Mutating an antibody Fv against a 4-fold beta flower protein

Target, from the Burkholderia cepacia complex: MLALYQKNGAVYAWLDETSGRILDLRGKNLAFVDGDSVYGWNGRHIGWWQDGHIRDQNGAVAMFTDAASNLGVVAPVKAVRPVQPIKSIAPIRPVKSVKPIRPVRQLSWAAKMPF

Starting Fv: VH: QVQLVQSGAEVKKPGSSVKVSCKASGYTFNDLVFNWVRQAPGQGLEWIGQIIVGYDTINYNAKFQGRVTITVDKSTTTAYMELSSLRSEDTAVYFCAGMELDTRDAGREYWGQGTTVTVSS VL: DIQMTQSPSSLSASVGDRVTITCKASQDIKDELAWYQQKPGKAPKFLIYYADILGWGVPDRFSGSGSGTDFTLTISSLQPEDFATYFCQQLKSSPWTFGQGTKLEIK

Modelled complex:
Amino acid sequence: MLALYQKNGAVYAWLDETSGRILDLRGKNLAFVDGDSVYGWNGRHIGWWQDGHIRDQNGAVAMFTDAASNLGVVAPVKAVRPVQPIKSIAPIRPVKSVKPIRPVRQLSWAAKMPF
Amino acid sequence: QVQLVQSGAEVKKPGSSVKVSCKASGYTFNDLVFNWVRQAPGQGLEWIGQIIVGYDTINYNAKFQGRVTITVDKSTTTAYMELSSLRSEDTAVYFCAGMELDTRDAGREYWGQGTTVTVSS
Amino acid sequence: DIQMTQSPSSLSASVGDRVTITCKASQDIKDELAWYQQKPGKAPKFLIYYADILGWGVPDRFSGSGSGTDFTLTISSLQPEDFATYFCQQLKSSPWTFGQGTKLEIK
Repeated sequence: MLALYQKNGAVYAWLDETSGRILDLRGKNLAFVDGDSVYGWNGRHIGWWQDGHIRDQNGAVAMFTDAASNLGVVAPVKAVRPVQPIKSIAPIRPVKSVKPIRPVRQLSWAAKMPF
Repeated sequence: QVQLVQSGAEVKKPGSSVKVSCKASGYTFNDLVFNWVRQAPGQGLEWIGQIIVGYDTINYNAKFQGRVTITVDKSTTTAYMELSSLRSEDTAVYFCAGMELDTRDAGREYWGQGTTVTVSS
Repeated sequence: DIQMTQSPSSLSASVGDRVTITCKASQDIKDELAWYQQKPGKAPKFLIYYADILGWGVPDRFSGSGSGTDFTLTISSLQPEDFATYFCQQLKSSPWTFGQGTKLEIK
């Protein structure tokens, strides 16, 4: 799984590239990626996946992987990665909300995590 | 383990309403997603809607929007589906199905036994 | 709405046969497809989700494949308990539509 680093450089979550799921540090389901979009497990659109990173609904950077590009912010020094958790089983995704209009990218960090 | 038990069969007149219950027994009700599905006699399956209990999020098939209300009672761990303005074509077996969002049990879906609703004049 | 078309509508086969049932979506659903088995008078049973992942307790003689618009359920060696009606369902977008069903009968 890929580490999702937050503004302070700590790992916030894990991206399971096989299922598109975003898992917390204990292996519980937080969100999922479908194409260019990030959804909560209530089916609501909560963010955008692009260029190896996640942006919030304002277009600000929430978190990034080692493969990230085009952040437009200064990336932090990355903390030591925690041990990857045992994954929870992939549930059936809920009905997904209609995608909003993609926001213009901001040159800023998100004020709060979208999940 | 989660078990889903539905209310008993109903015979209804056209224009009336029916409310089908689906009682979950198990200890993670807030982790459940309920889906309601119906099957007319000799026909295929039709999805009615879903409720995501922990998020209080409800999604309806647009075909039923305006006639269906899906609710939960967290204190009794029961999901409900109410269908109003009944017509003969609403005669079907109504099923609830549930899945836990945060589980280590692979892809486990629980089904109620079905509730037969007959609409006749 | 996404239309799901199953083929064949019915199928006769013998115990031990390899059976293939297909499902075609009217638009790209990626891997968001489930398969169900239903016996008369019973609730559907969840077989496969995400096109190829076996549900809990499903025998490994069942397998799913496909992506995009074309999907296949395969039973590698039919058992007596496999004679039932099979449905596919797309889980990509609301409304979550089912195929019309494929009735698998004993020959």

The Fv lies along a proline-rich target loop, I86 to K96, and also reaches the loop around N29, the strand residue D34, and W41 and N42. The prefixes H: and L: mark the antibody's heavy and light chains, target residues have no prefix, and numbering is sequential along each chain. Every structure and binding effect described here is computed rather than measured. Each candidate is made from, and compared with, the best design so far, called the template.

Candidate 1. What does L:E32D/L:Y49W, in CDR-L1 and the framework, do?

Result: The modelled interface deteriorates sharply. In the template, L:E32 forms a salt bridge with K96 near the like-charged D34, while L:Y49 hydrogen-bonds to the A90 backbone and rests against I92. The candidate cannot be placed reliably, and either the shorter acid or the larger ring could be responsible.

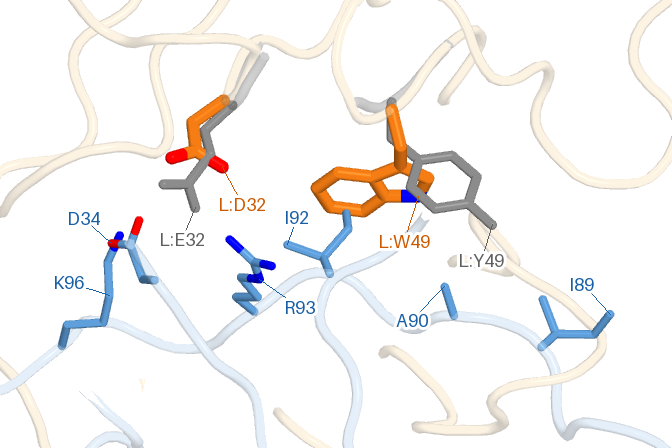
L:E32D/L:Y49W overlaid on the template's pose near D34, A90, I92 and K96, with old side chains gray, new ones orange and target residues blue. These views use one predicted model apiece and draw its polar contacts as dashes; the discussion ignores those that don't recur across predictions.

Candidate 2. How does L:E32Q fare alone?

Result: It is predicted to be strongly deleterious, leaving no dependable binding geometry. The neutral amide removes the repulsion with D34 but also forfeits the salt bridge to K96, which suggests that the attraction matters more.

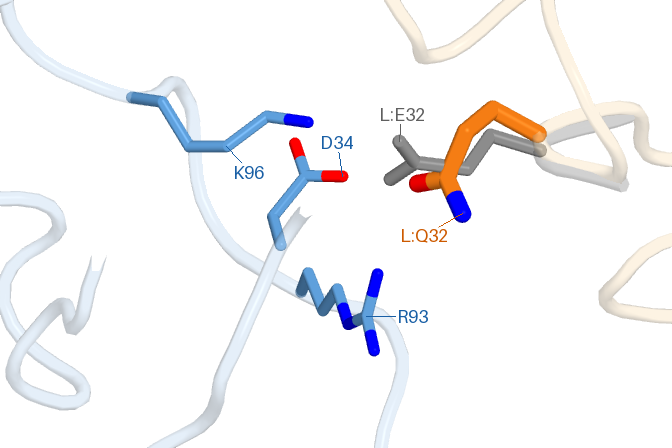
L:E32Q overlaid on the template's pose, with D34, R93 and K96.

Candidate 3. What follows from H:R104F in CDR-H3?

Result: The modelled interface improves. Arginine only grazes R26, I86 and I89, whereas phenylalanine settles against G27, K28, I86, K87 and S88. An uncharged ring probably suits this lysine-flanked patch better than another positive charge. Elsewhere, H:Q50 gains contact with P94, while L:Y50 loses its hydrogen bond to P91 and L:K92 its salt bridge to D34. This candidate becomes the template.

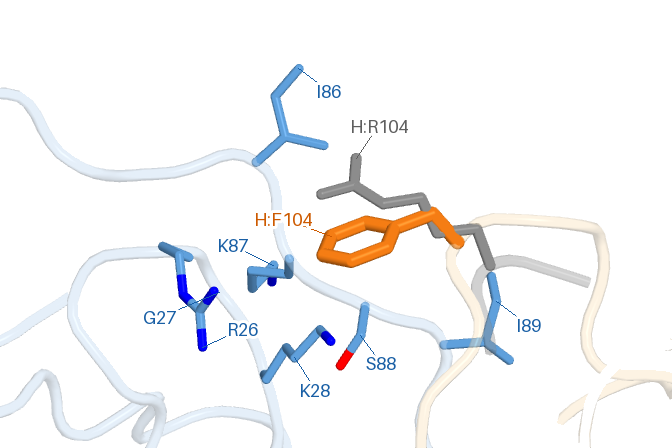
H:R104F with R26 to K28 and I86 to I89.

Candidate 4. What is the effect of L:Y50H in CDR-L2?

Result: The modelled interface deteriorates greatly. Tyrosine lies against R93 and hydrogen-bonds to its backbone. With histidine the Fv's placement is uncertain, perhaps because the smaller ring cannot reach as far as the tyrosine hydroxyl.

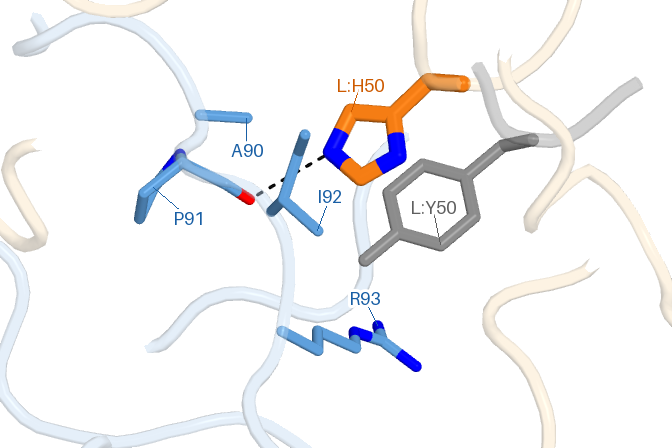
L:Y50H beside A90 to R93.

Candidate 5. How does H:L101W, in CDR-H3, compare with the template?

Result: This mutation is predicted to be highly deleterious. Leucine fits against W41 and P91 while its backbone hydrogen-bonds to N29. No trustworthy complex emerges with tryptophan, which may be too bulky for that space.

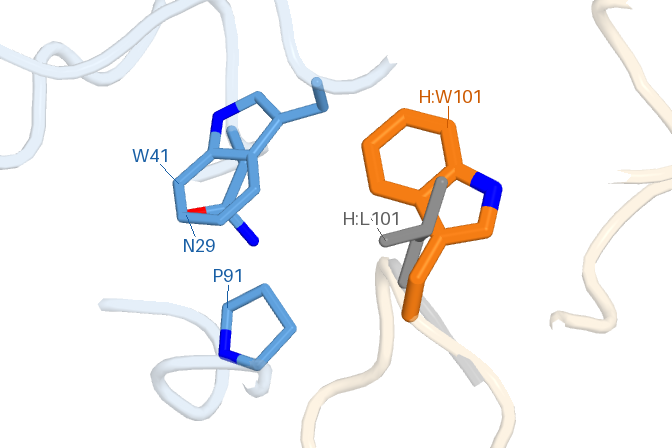
H:L101W with N29, W41 and P91.

Candidate 6. What about H:Q50N/L:Y49W, in CDR-H2 and the light framework?

Result: The modelled interface deteriorates severely, and the binding mode is unresolved. In the template, H:Q50 touches P94 and V95 and hydrogen-bonds to the V95 backbone, as L:Y49 does to that of A90. Asparagine may fall short and tryptophan lacks the hydroxyl, but their effects cannot be separated.

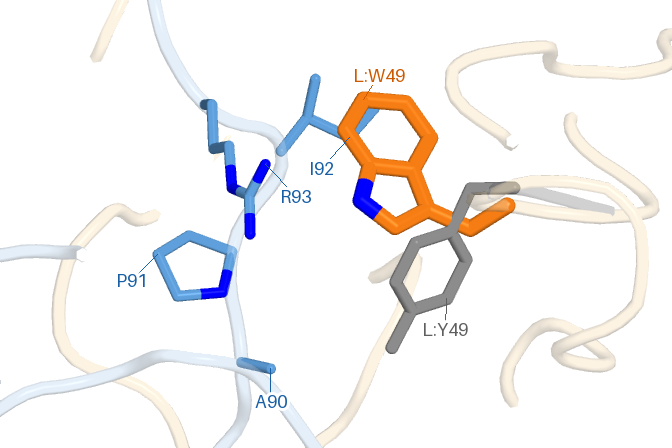
L:Y49W overlaid on the template's pose, beside A90 to R93.

Candidate 7. What does the single mutation L:Y49I do?

Result: It is predicted to be strongly deleterious, with no reliable placement on the target. Isoleucine offers neither a flat ring nor a hydroxyl for the A90 backbone, so hydrophobicity alone seems insufficient at this framework position.

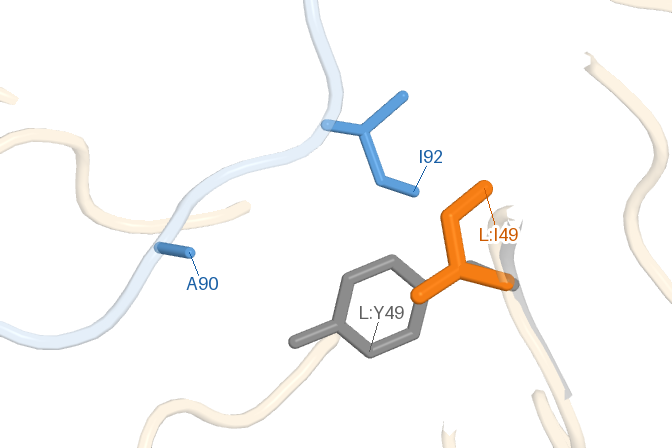
L:Y49I with A90 and I92.

Candidate 8. How does the interface respond to H:D102Q in CDR-H3?

Result: The modelled interface improves greatly. Aspartate touches K28 and hydrogen-bonds to both the backbone and side chain of N29. Glutamine keeps the K28 contact and the backbone bond, trading the other bond for packing against N29, while L:W96 loses contact with R93. A neutral amide may be cheaper to bury, though the contacts hardly explain so large a gain. The mutation joins H:R104F in the template.

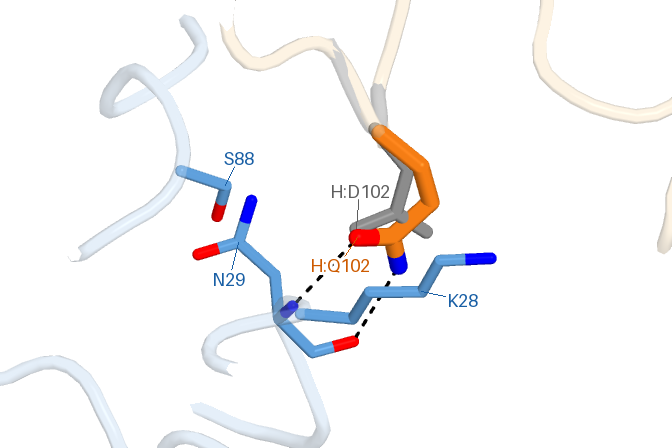
H:D102Q with K28, N29 and S88.

Candidate 9. What comes of H:I52L/H:Q102F, in CDR-H2 and CDR-H3?

Result: The pair is predicted to be highly deleterious, and no convincing pose is found. H:I52 sits against N42 and P94, where leucine's different branching might fit poorly. Phenylalanine cannot reproduce the side-chain hydrogen bond from H:Q102 to the N29 backbone. Either change could account for the loss.

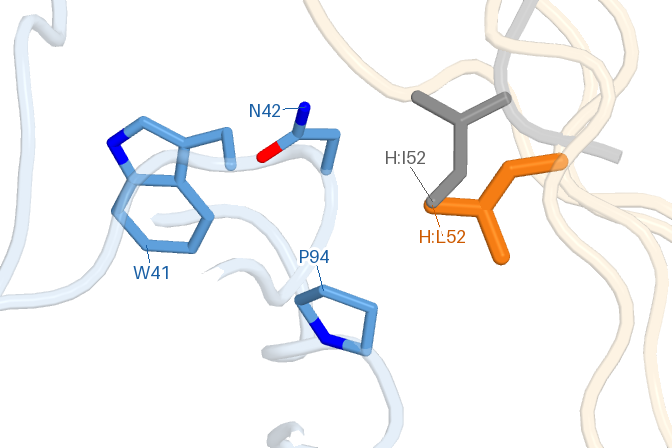
H:I52L with W41, N42 and P94.

Candidate 10. How does H:L101Y/L:Y49W fare?

Result: The modelled interface deteriorates sharply. Larger rings replace the leucine against W41 and P91 and the tyrosine that now rests on I92, and the complex is left ill-defined. Crowding is plausible and would agree with H:L101W, but neither mutation is tested alone.

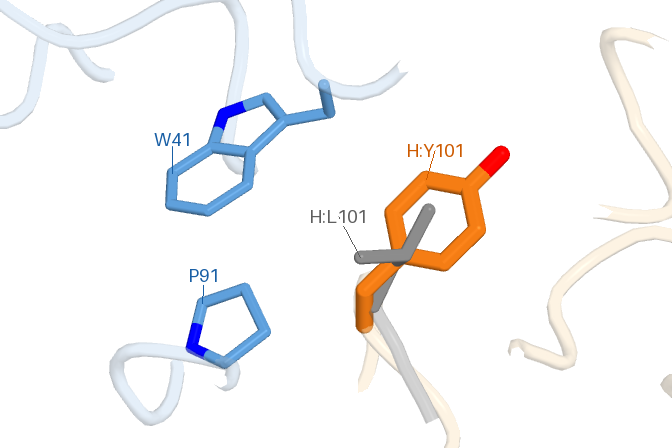
H:L101Y with W41 and P91.

Candidate 11. What happens with H:Y55F in CDR-H2?

Result: The change is predicted to be neutral. Phenylalanine meets W41 and N42 as tyrosine does, so the hydroxyl appears to add little. The template keeps tyrosine.

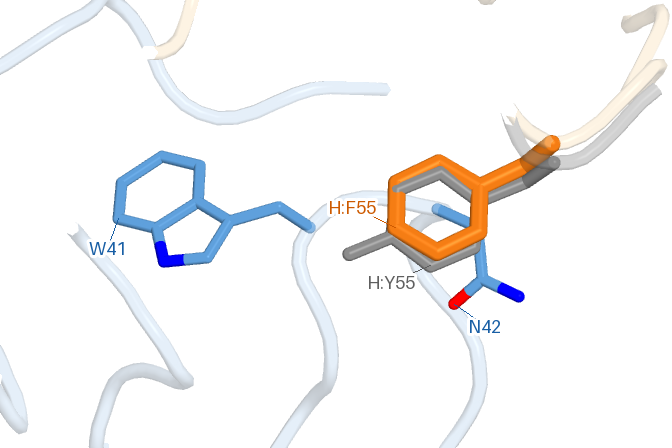
H:Y55F with W41 and N42.

Candidate 12. What is the effect of H:I52V/H:M99Y, in CDR-H2 and CDR-H3?

Result: Together they are predicted to be beneficial. Valine retains the contacts with N42 and P94. Tyrosine keeps methionine's packing against P91 and I92 and adds a hydrogen bond to the I92 backbone. Meanwhile H:T57 gains a hydrogen bond to N42, and L:Y50 leaves R93 to touch A90 and bond to the P91 backbone. The new polar contacts may explain the gain, but neither mutation can be credited alone. Both enter the template.

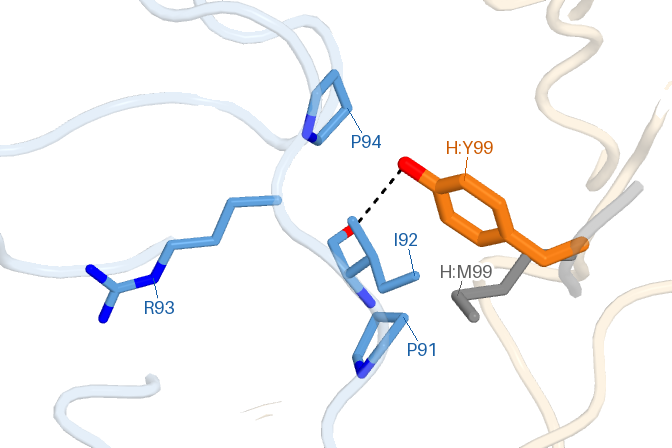
H:M99Y beside P91 to P94.

Candidate 13. What does H:V52I/L:S94K, in CDR-H2 and CDR-L3, do?

Result: The modelled interface deteriorates severely, with no credible pose. In the template, H:V52 touches N42 and P94, and L:S94 touches V95. Earlier templates accommodate isoleucine, which casts suspicion on the long, charged lysine beside a hydrophobic residue. However, isoleucine might fit less well now that H:Y99 is present.

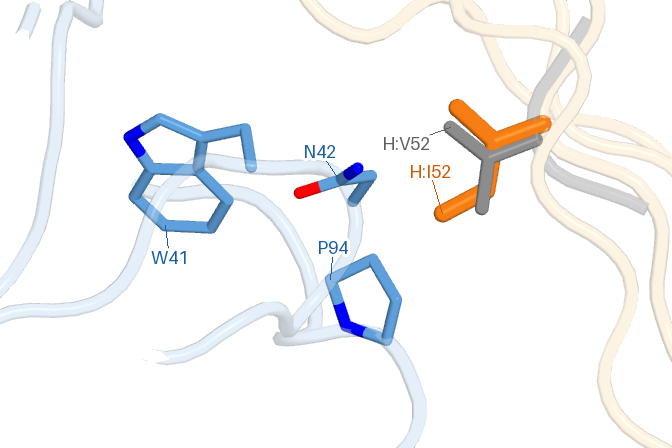
H:V52I overlaid on the template's pose, with W41, N42 and P94.

Candidate 14. How does H:Y55L compare?

Result: It is predicted to be deleterious. Leucine still reaches N42 but loses W41. Since phenylalanine preserves both contacts at no evident cost, an aromatic ring seems to be what W41 needs.

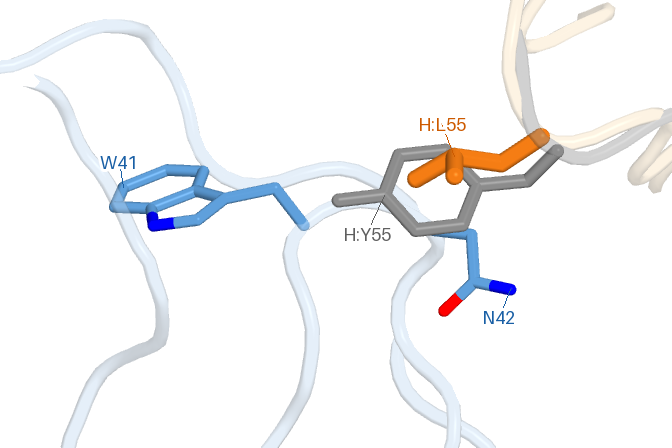
H:Y55L with W41 and N42.

Candidate 15. What follows from the reversion H:F104R?

Result: The modelled interface deteriorates. Arginine hydrogen-bonds to the R26 backbone but gives up the ring's packing against I86, K87 and S88, and L:W96 loses contact with I92. As in candidate 3, packing appears more valuable here, and phenylalanine stays.

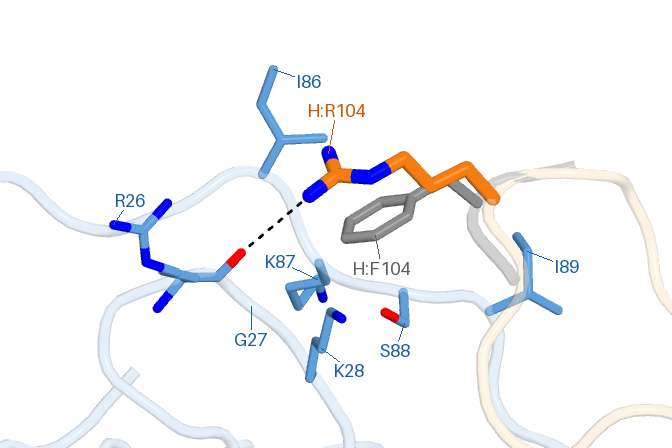
H:F104R with R26 to K28 and I86 to I89.

The best design is candidate 12, which carries H:I52V/H:M99Y/H:D102Q/H:R104F. Its interface is modelled with confidence and is predicted to be far better than the starting one.

Final Fv: VH: QVQLVQSGAEVKKPGSSVKVSCKASGYTFNDLVFNWVRQAPGQGLEWIGQIVVGYDTINYNAKFQGRVTITVDKSTTTAYMELSSLRSEDTAVYFCAGYELQTFDAGREYWGQGTTVTVSS VL: DIQMTQSPSSLSASVGDRVTITCKASQDIKDELAWYQQKPGKAPKFLIYYADILGWGVPDRFSGSGSGTDFTLTISSLQPEDFATYFCQQLKSSPWTFGQGTKLEIK

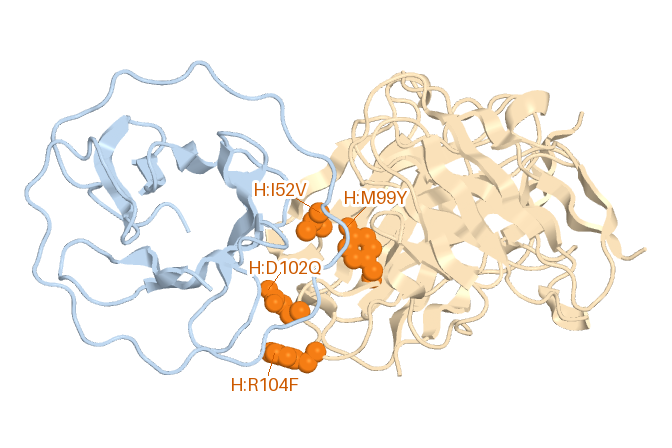
The final complex, with the target pale blue, the Fv pale orange and the side chains that differ from the start as orange spheres.

The predictions favor a binder that covers the hydrophobic side chains of P91, I92, P94 and V95 while hydrogen-bonding to that loop's backbone. H:Y99, L:Y49, L:Y50 and L:W96 supply aromatic surfaces, H:Q50 a long amide, and H:V52 a compact branched side chain. Around this core, they favor phenylalanine at H:104 against I86 to S88, neutral glutamine at H:102 beside K28 and N29, leucine at H:101 and an aromatic ring at H:55 against W41, and glutamate at L:32 opposite K96.

They disfavor tryptophan at H:101, arginine at H:104, leucine at H:55, neutralizing L:E32, and exchanging L:Y49 or L:Y50 for smaller side chains. Tryptophan at L:49 and lysine at L:94 also look risky, though the evidence against them comes only from paired mutations.